User: A lone cysteine lies in a strand of Neisseria beta-phosphoglucomutase, at the site an 84-residue minibinder is modelled against.

Target: MPLLETLKANGKKIALASASKNGPFLLERMGLTHFFDTVADPAAVAHSKPAPDIFLAAAEGVGADIRRCIGIEDAAAGVAAIKASGALPIGVGKAEDLGSDIPLVSGTAELTYAYLQNVWAQSGR

Starting binder: MNEFVIIISLFIVMQFLQDFAAERISSGDESEDLEAFKNLLKEIKKNLKDFLEENGGERSEEYNKYEKKLADQFVDAYQRLKKQ

Predicted complex (target, then binder):
């Protein structure tokens, strides 16, 4: 999990935004709970993806302005939720599935810390 | 100025684990466990999508239980690889 390690080593906060009620359990099983500053609770939000609710809850959970957040998704409904929230979207997948109006990578190997820094710098945020 | 928060979904986390295992295969590590793990997330996503569609798109208690079972299988496979 090089990206998660690098993010924490650089003082970055990380949140989980998932429709799954099993998120905390699975993070614990994977030994990844310690990377996550918060796990947004899908039961506590009014509307699921493509509504922005879960991403807004994630930002609130770390005390961050949503405009200072990068959202990373591999599903069209998730990308729509990020866009609606005001966070900076990055998609993992094809433009035909996720749109051509956002940064895209073909796989998580391309989601390096340097890549995230470059996307953020180019965003002007 | 360069400060940002990362918000990711659970499937993105699982995809990271799968891509890590795939990297080991491409570097010459050809364990049978790596080959099985490489395909597991794709099958899990398909099965969960099919389950949702057959049940009107609702994340019922039955869905959450099924999801947990399948995702737990994914984690078990990953944990075996992590110990190698």
């Amino acid at each position: 999990m090089p990206l998660l390690e690098t993010l924490k080593a650089n003082g970055k906060k990380i949140a989980l935004a998932s429709a799954s009620k099993n998120g905390p359990f699975l993070l614990e099983r994977m030994g990844l709970t310690h990377f996550f500053d918060t796990v947004a609770d899908p039961a506590a939000v009014a509307h699921s993806k493509p509504a922005p609710d879960i991403f807004l809850a994630a930002a609130e959970g770390v005390g961050a302005d949503i405009r200072r957040c990068i959202g990373i998704e591999d599903a069209a409904a998730g990308v729509a939720a990020i866009k609606a929230s005001g966070a900076l979207p990055i998609g993992v997948g094809k433009a035909e599935d996720l749109g051509s109006d956002i940064p895209l990578v073909s796989g998580t190997a391309e989601l390096t810390y340097a890549y995230l820094q470059n996307v953020w710098a180019q965003s002007g945020r | 100025m360069n400060e940002f928060v990362i918000i990711i979904s659970l499937f993105i986390v699982m995809q990271f684990l799968q891509d890590f295992a795939a990297e080991r295969i491409s570097s010459g590590d050809e364990s049978e466990d790596l080959e099985a793990f490489k395909n597991l997330l794709k099958e899990i996503k398909k099965n969960l999508k099919d389950f949702l569609e057959e049940n009107g798109g609702e994340r019922s208690e039955e869905y959450n239980k099924y999801e947990k079972k399948l995702a737990d299988q994914f984690v078990d496979a990953y944990q075996r690889l992590k110990k190698q």

How does the binder sit?

Model: Its strand pairs with two target strands, one carrying that cysteine, C69, while its helices lie alongside. All structures and binding changes here are computed, with no measurement to confirm them. Each candidate is compared with the template, the best design so far. Swaps name binder residues, and the partners they touch are the target's.

User: D19, in the first helix, hydrogen-bonds to target T108. If D19L were the only difference from the starting binder, would binding stay the same?

Model: No, it is predicted to increase, and this becomes the template. Leucine gives up that bonding and rests against A109. It probably covers this spot without the cost of stripping water from a charge.

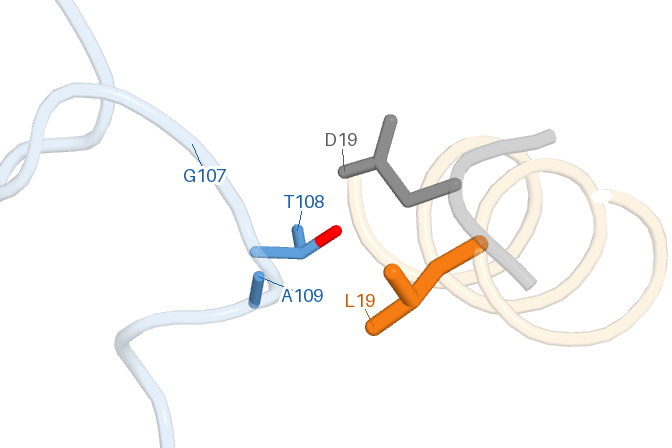
D19L beside target G107, T108 and A109, with the old side chain gray, the new orange and the target blue, as in all close-ups. Dashes in these pictures mark polar contacts in a single prediction; some don't hold up in repeat predictions, and the text doesn't count them.

User: Should I7R+F16V+Q79K be avoided? Strand residue I7 sits among target A15, A17, F55, A58, A59 and C69. F16 covers M1, L3, T108 and L111, and Q79 hydrogen-bonds to R29.

Model: Yes, predicted binding drops sharply. Arginine brings charge into a greasy pocket, valine keeps only T108, and lysine puts a like charge near R29. Any of these could be responsible.

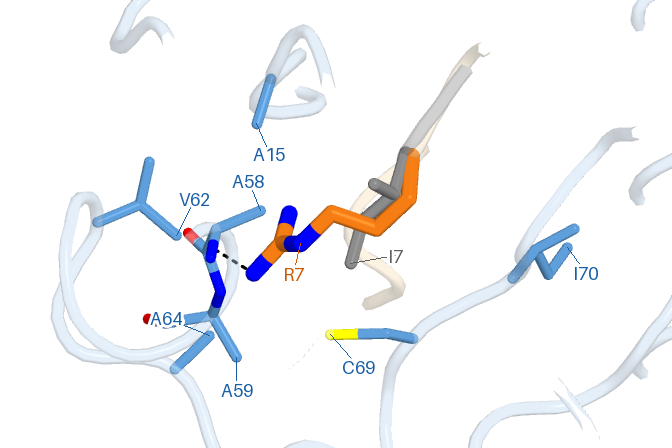
I7R among target A15, A58, A59 and C69.

User: How does F4Y+I7W+S9H change affinity? F4 lies against target K12, I70, L116 and W120, I7 occupies its pocket, and loop residue S9 only grazes the target.

Model: It probably lowers it a great deal. Tyrosine loses L116, histidine meets E73, and tryptophan reaches I66, G71 and A87. Binder I8 loses its packing against F36 and I72, so the added bulk may displace the strand.

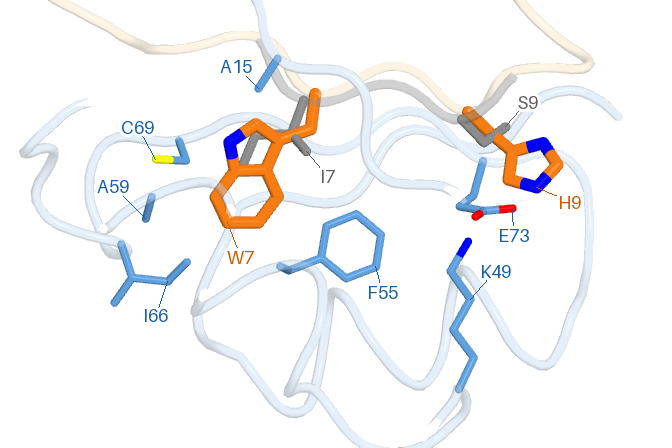
I7W and S9H near target F55, I66 and E73.

User: Predict the consequence of F4L+V5I+F16L for target engagement. V5, on the strand, touches target K13, V62 and C69; F4 reaches W120 and F16 reaches L111.

Model: Probably no change. L4 retains I70 and W120, I5 adds A64, and binder L16 retains L3 and T108. Leucine seems to preserve enough of each ring's hydrophobic cover.

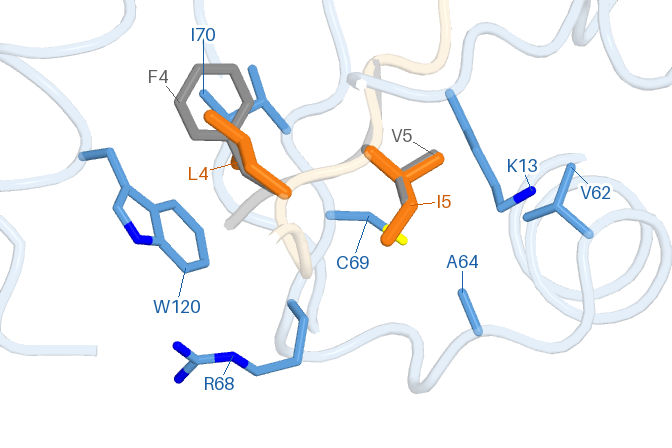
V5I and F4L near target V62, A64 and W120.

User: Would trading the template for V5T+F16L+R59Y improve our hit? V5 and F16 sit as before, and loop residue R59 leans on target A19.

Model: No, it is a predicted lateral move. Threonine exchanges V62 for A64, leucine again holds L3 and T108, and tyrosine adds S48. Threonine's valine-like branching probably suits the strand.

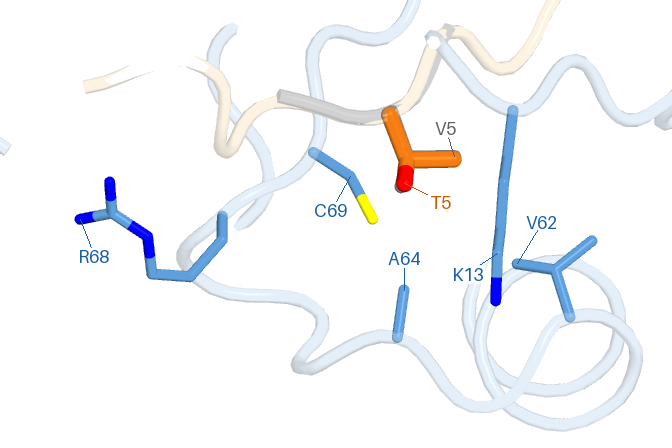
V5T near target K13, V62 and A64.

User: Would I7V+F16Y+D72N hurt how this binder sticks? I7 is in the F55 pocket, F16 spans target M1 to L111, and D72, in the third helix, salt-bridges R29.

Model: No, likely no real effect. Valine stays in the pocket, tyrosine shifts toward M1 and P2 and hydrogen-bonds to the L3 backbone, and asparagine hydrogen-bonds to R29. Each plausibly does a similar job.

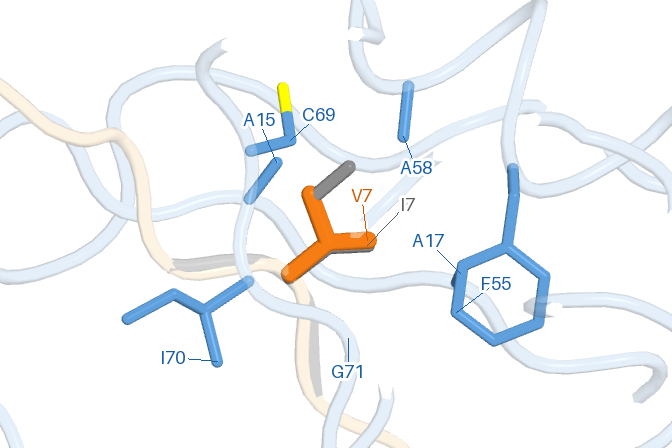
I7V among target A15, F55 and C69.

User: N2's backbone bonds to target K12, V5 touches K13, V62 and C69, and R59 touches A19. With only N2D+V5K+R59L changed, would binding hold steady?

Model: No, it is predicted to decrease. Aspartate keeps the backbone bond, leucine scarcely reaches A19, and lysine trades V62 for A64. Threonine makes that trade harmlessly, so lysine's charge near K13 and R68 is a likelier suspect, though it isn't isolated.

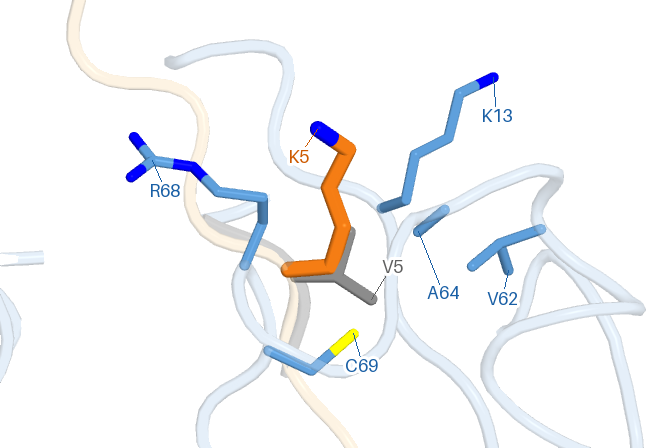
V5K near target K13, A64 and R68.

User: Should I7V alone be avoided, given that isoleucine lines the pocket from A15 to A59?

Model: Not necessarily; it is neutral in the model. Valine loses only A59 and keeps the backbone pairing with I70 and I72, so the missing carbon seems dispensable.

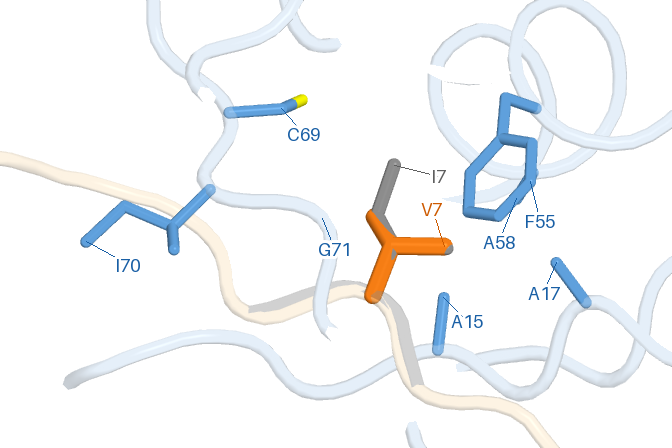
I7V among target A17, F55 and A58.

User: D72 touches target F25 as well as pairing with R29. What does D72E do to affinity?

Model: It probably leaves it unchanged. Glutamate keeps F25 but loses the salt bridge, suggesting that this bridge contributes little.

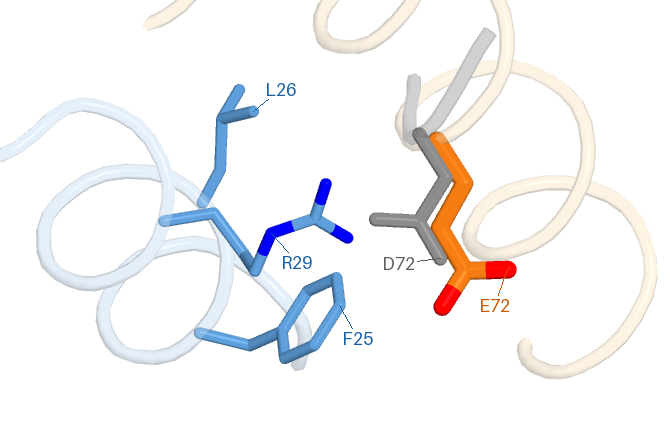
D72E beside target F25, L26 and R29.

User: What do you predict for engagement with F16M+E61L+E67D? F16 covers its patch around target L3, E61 has no lasting partner, and E67 hydrogen-bonds to S20 and N22.

Model: Probably much weaker engagement. Methionine touches just L4 and T108, L61 finds no partner, and the shorter aspartate loses S20. The salt bridge from binder K45 to target D74 also goes, so the damage may be spread over several places.

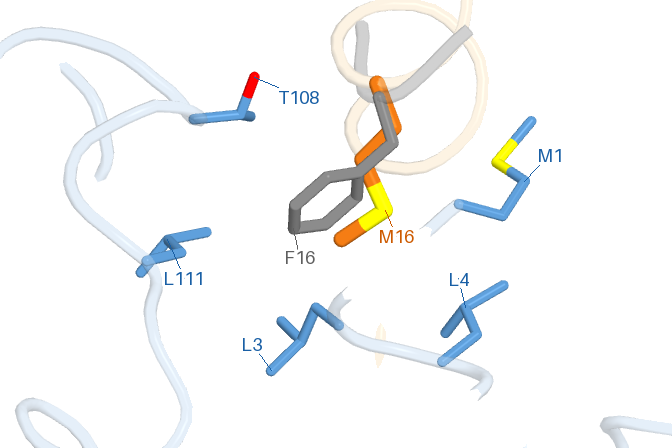
F16M near target L3, L4 and T108.

User: Would F16L+F20T+R59K improve on the template? F16 and F20 share target M1, F20 also touches P2, and R59 rests on A19.

Model: No, predicted binding is about level. Leucine holds M1, L3 and T108, while threonine and lysine only brush the former partners. Positions 20 and 59 appear peripheral.

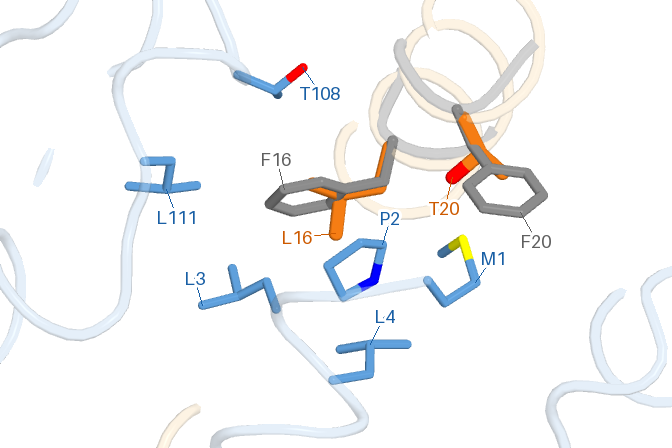
F16L and F20T near target M1, P2 and L3.

User: V13 touches target M30, F16 covers the L3 patch, and D76 salt-bridges R29. Would V13F+F16I+D76Y hurt binding?

Model: Yes, it is predicted to hurt. F13 reaches L4, L27, L32 and F36, but isoleucine keeps only T108 and tyrosine has no steady partner. The lost contacts may outweigh the new ones, or the added ring may crowd the helix.

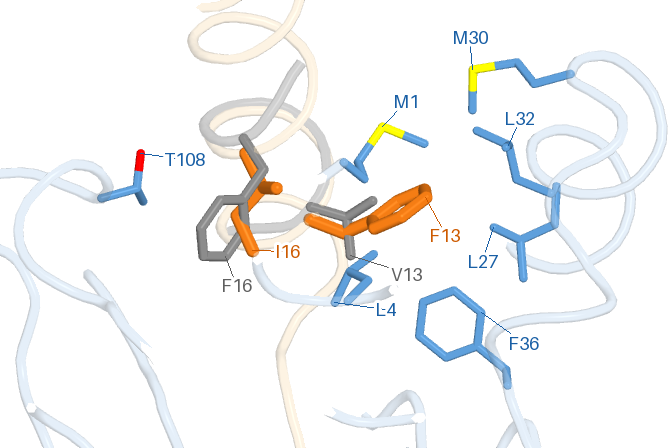
V13F and F16I near target L27, F36 and T108.

User: Q79 hydrogen-bonds to both the side chain and backbone of target R29. If Q79D were the sole change, would binding remain the same?

Model: Yes, it is expected to. Aspartate forms a salt bridge with R29 instead, apparently an even exchange.

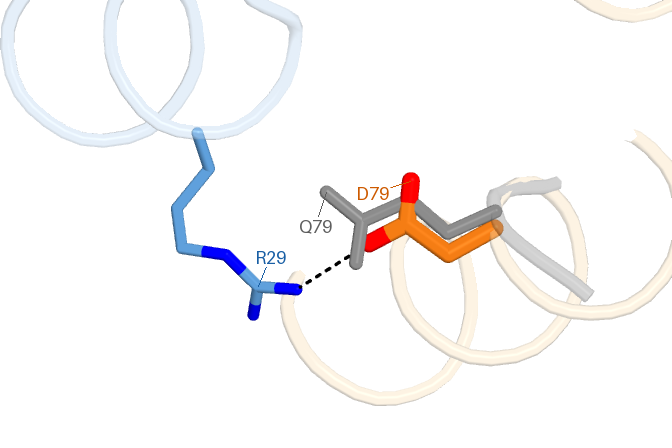
Q79D beside target R29.

User: Is E3A+I8Q+F11L one to avoid? E3's backbone bonds to target R68. I8 pairs with A15 and A17 and nestles against F36 and I72, while F11 skims D74.

Model: Yes, predicted binding falls. Alanine loses the R68 bond, glutamine loses both pairing and packing, and leucine still only skims D74. A polar side chain loosening the strand is the likeliest explanation, though the swaps aren't separated.

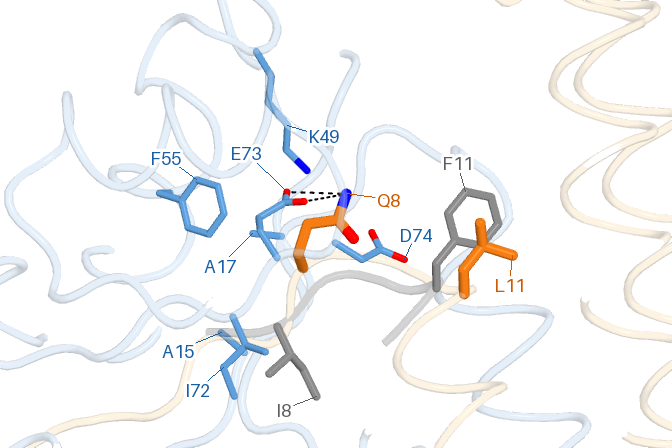
I8Q and F11L near target A17, I72 and D74.

User: How would M1S+E3N+I7M affect affinity? The backbones of binder M1 and E3 bond to target W120 and R68 respectively, and I7 sits in the F55 pocket.

Model: It probably raises it, making this the new template. Both backbone bonds persist, and serine adds hydrogen bonding to R68. Methionine leaves A15 and A17 for I66 and G71. Its flexible, uncharged chain may fit where tryptophan and arginine struggle, but the credit belongs to the set.

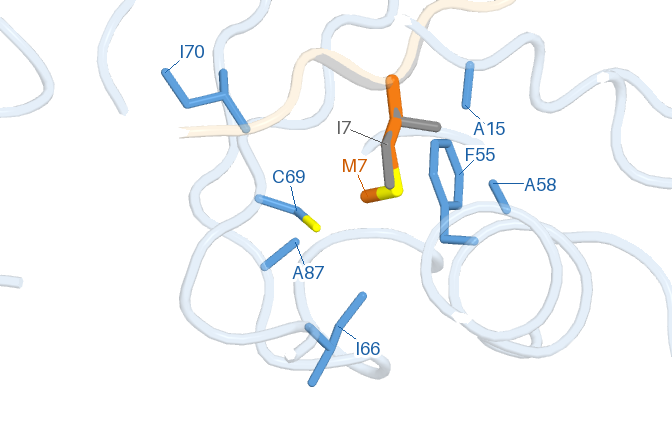
I7M among target F55, I66 and C69.

User: Predict the effect of V5T+A71L+D72S on engagement. V5 touches target K13, V62 and C69, A71 touches L26, and D72 meets F25 and R29.

Model: Probably stronger engagement, so these swaps join the template. Threonine again trades V62 for A64, while L71 and S72 make only glancing contact. Elsewhere, binder L10 gains target L16 and G23, and binder M14 gains L26. The helices may settle better, but the swapped residues' own contacts don't explain the gain.

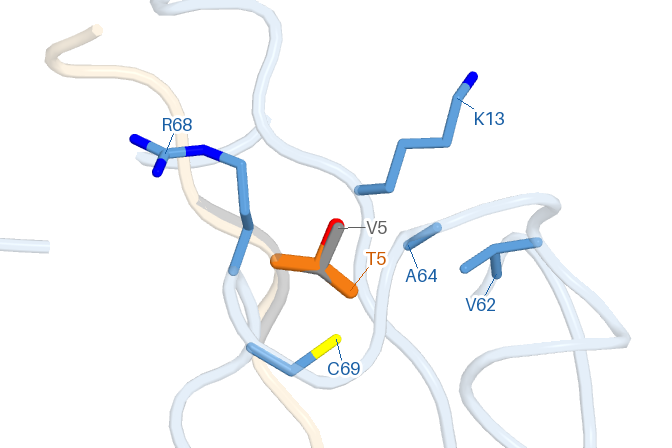
V5T near target K13, A64 and C69.

User: Would moving to L17V+L19D+F20M be an improvement? L17 touches target M1, M30 and L32, L19 touches T108 and A109, and F20 touches M1 and P2.

Model: No, it is a sideways step in the model. Valine keeps M30, methionine keeps M1, and aspartate hydrogen-bonds to T108 and the A109 backbone. Leucine's earlier advantage at position 19 may depend on its neighbours.

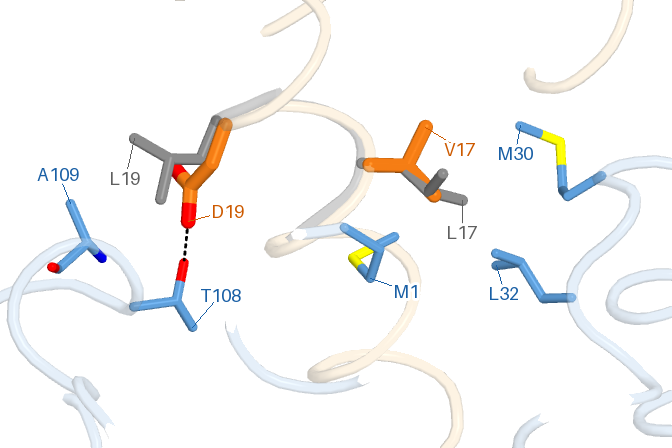
L17V and L19D near target M30, T108 and A109.

User: Which design comes out best overall?

Model: The template carrying M1S+E3N+V5T+I7M+D19L+A71L+D72S. It is predicted to bind far better than the start, with a confidently modelled interface.

Final binder: SNNFTIMISLFIVMQFLQLFAAERISSGDESEDLEAFKNLLKEIKKNLKDFLEENGGERSEEYNKYEKKLLSQFVDAYQRLKKQ

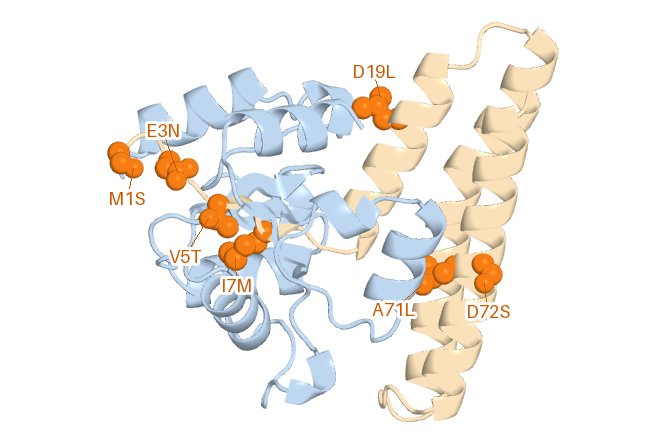
The final complex, with the target pale blue, the binder pale orange and the side chains that differ from the start as orange spheres.

User: What does this target want from a binder?

Model: The predictions favor a strand at binder positions 5 to 8, paired by its backbone with both target strands. Position 5 takes a branched, uncharged residue. Position 7 suits methionine, isoleucine or valine in the F55 pocket, and position 8 is best left as isoleucine. Just before the strand, position 4 takes phenylalanine or leucine against W120.

On the first helix, they favor phenylalanine, tyrosine or leucine at 16, all of which reach target L3, and leucine at 19, though less firmly. The best design also keeps binder E67 against S20 and N22, K45 against D74, and D76 against R29, while the salt bridge from position 72 looks expendable.

The choices to treat warily are positive charge at 5, 7 or 79, tryptophan at 7, glutamine at 8, and valine, isoleucine or methionine at 16. Each appears only alongside other swaps, in candidates predicted to bind more weakly.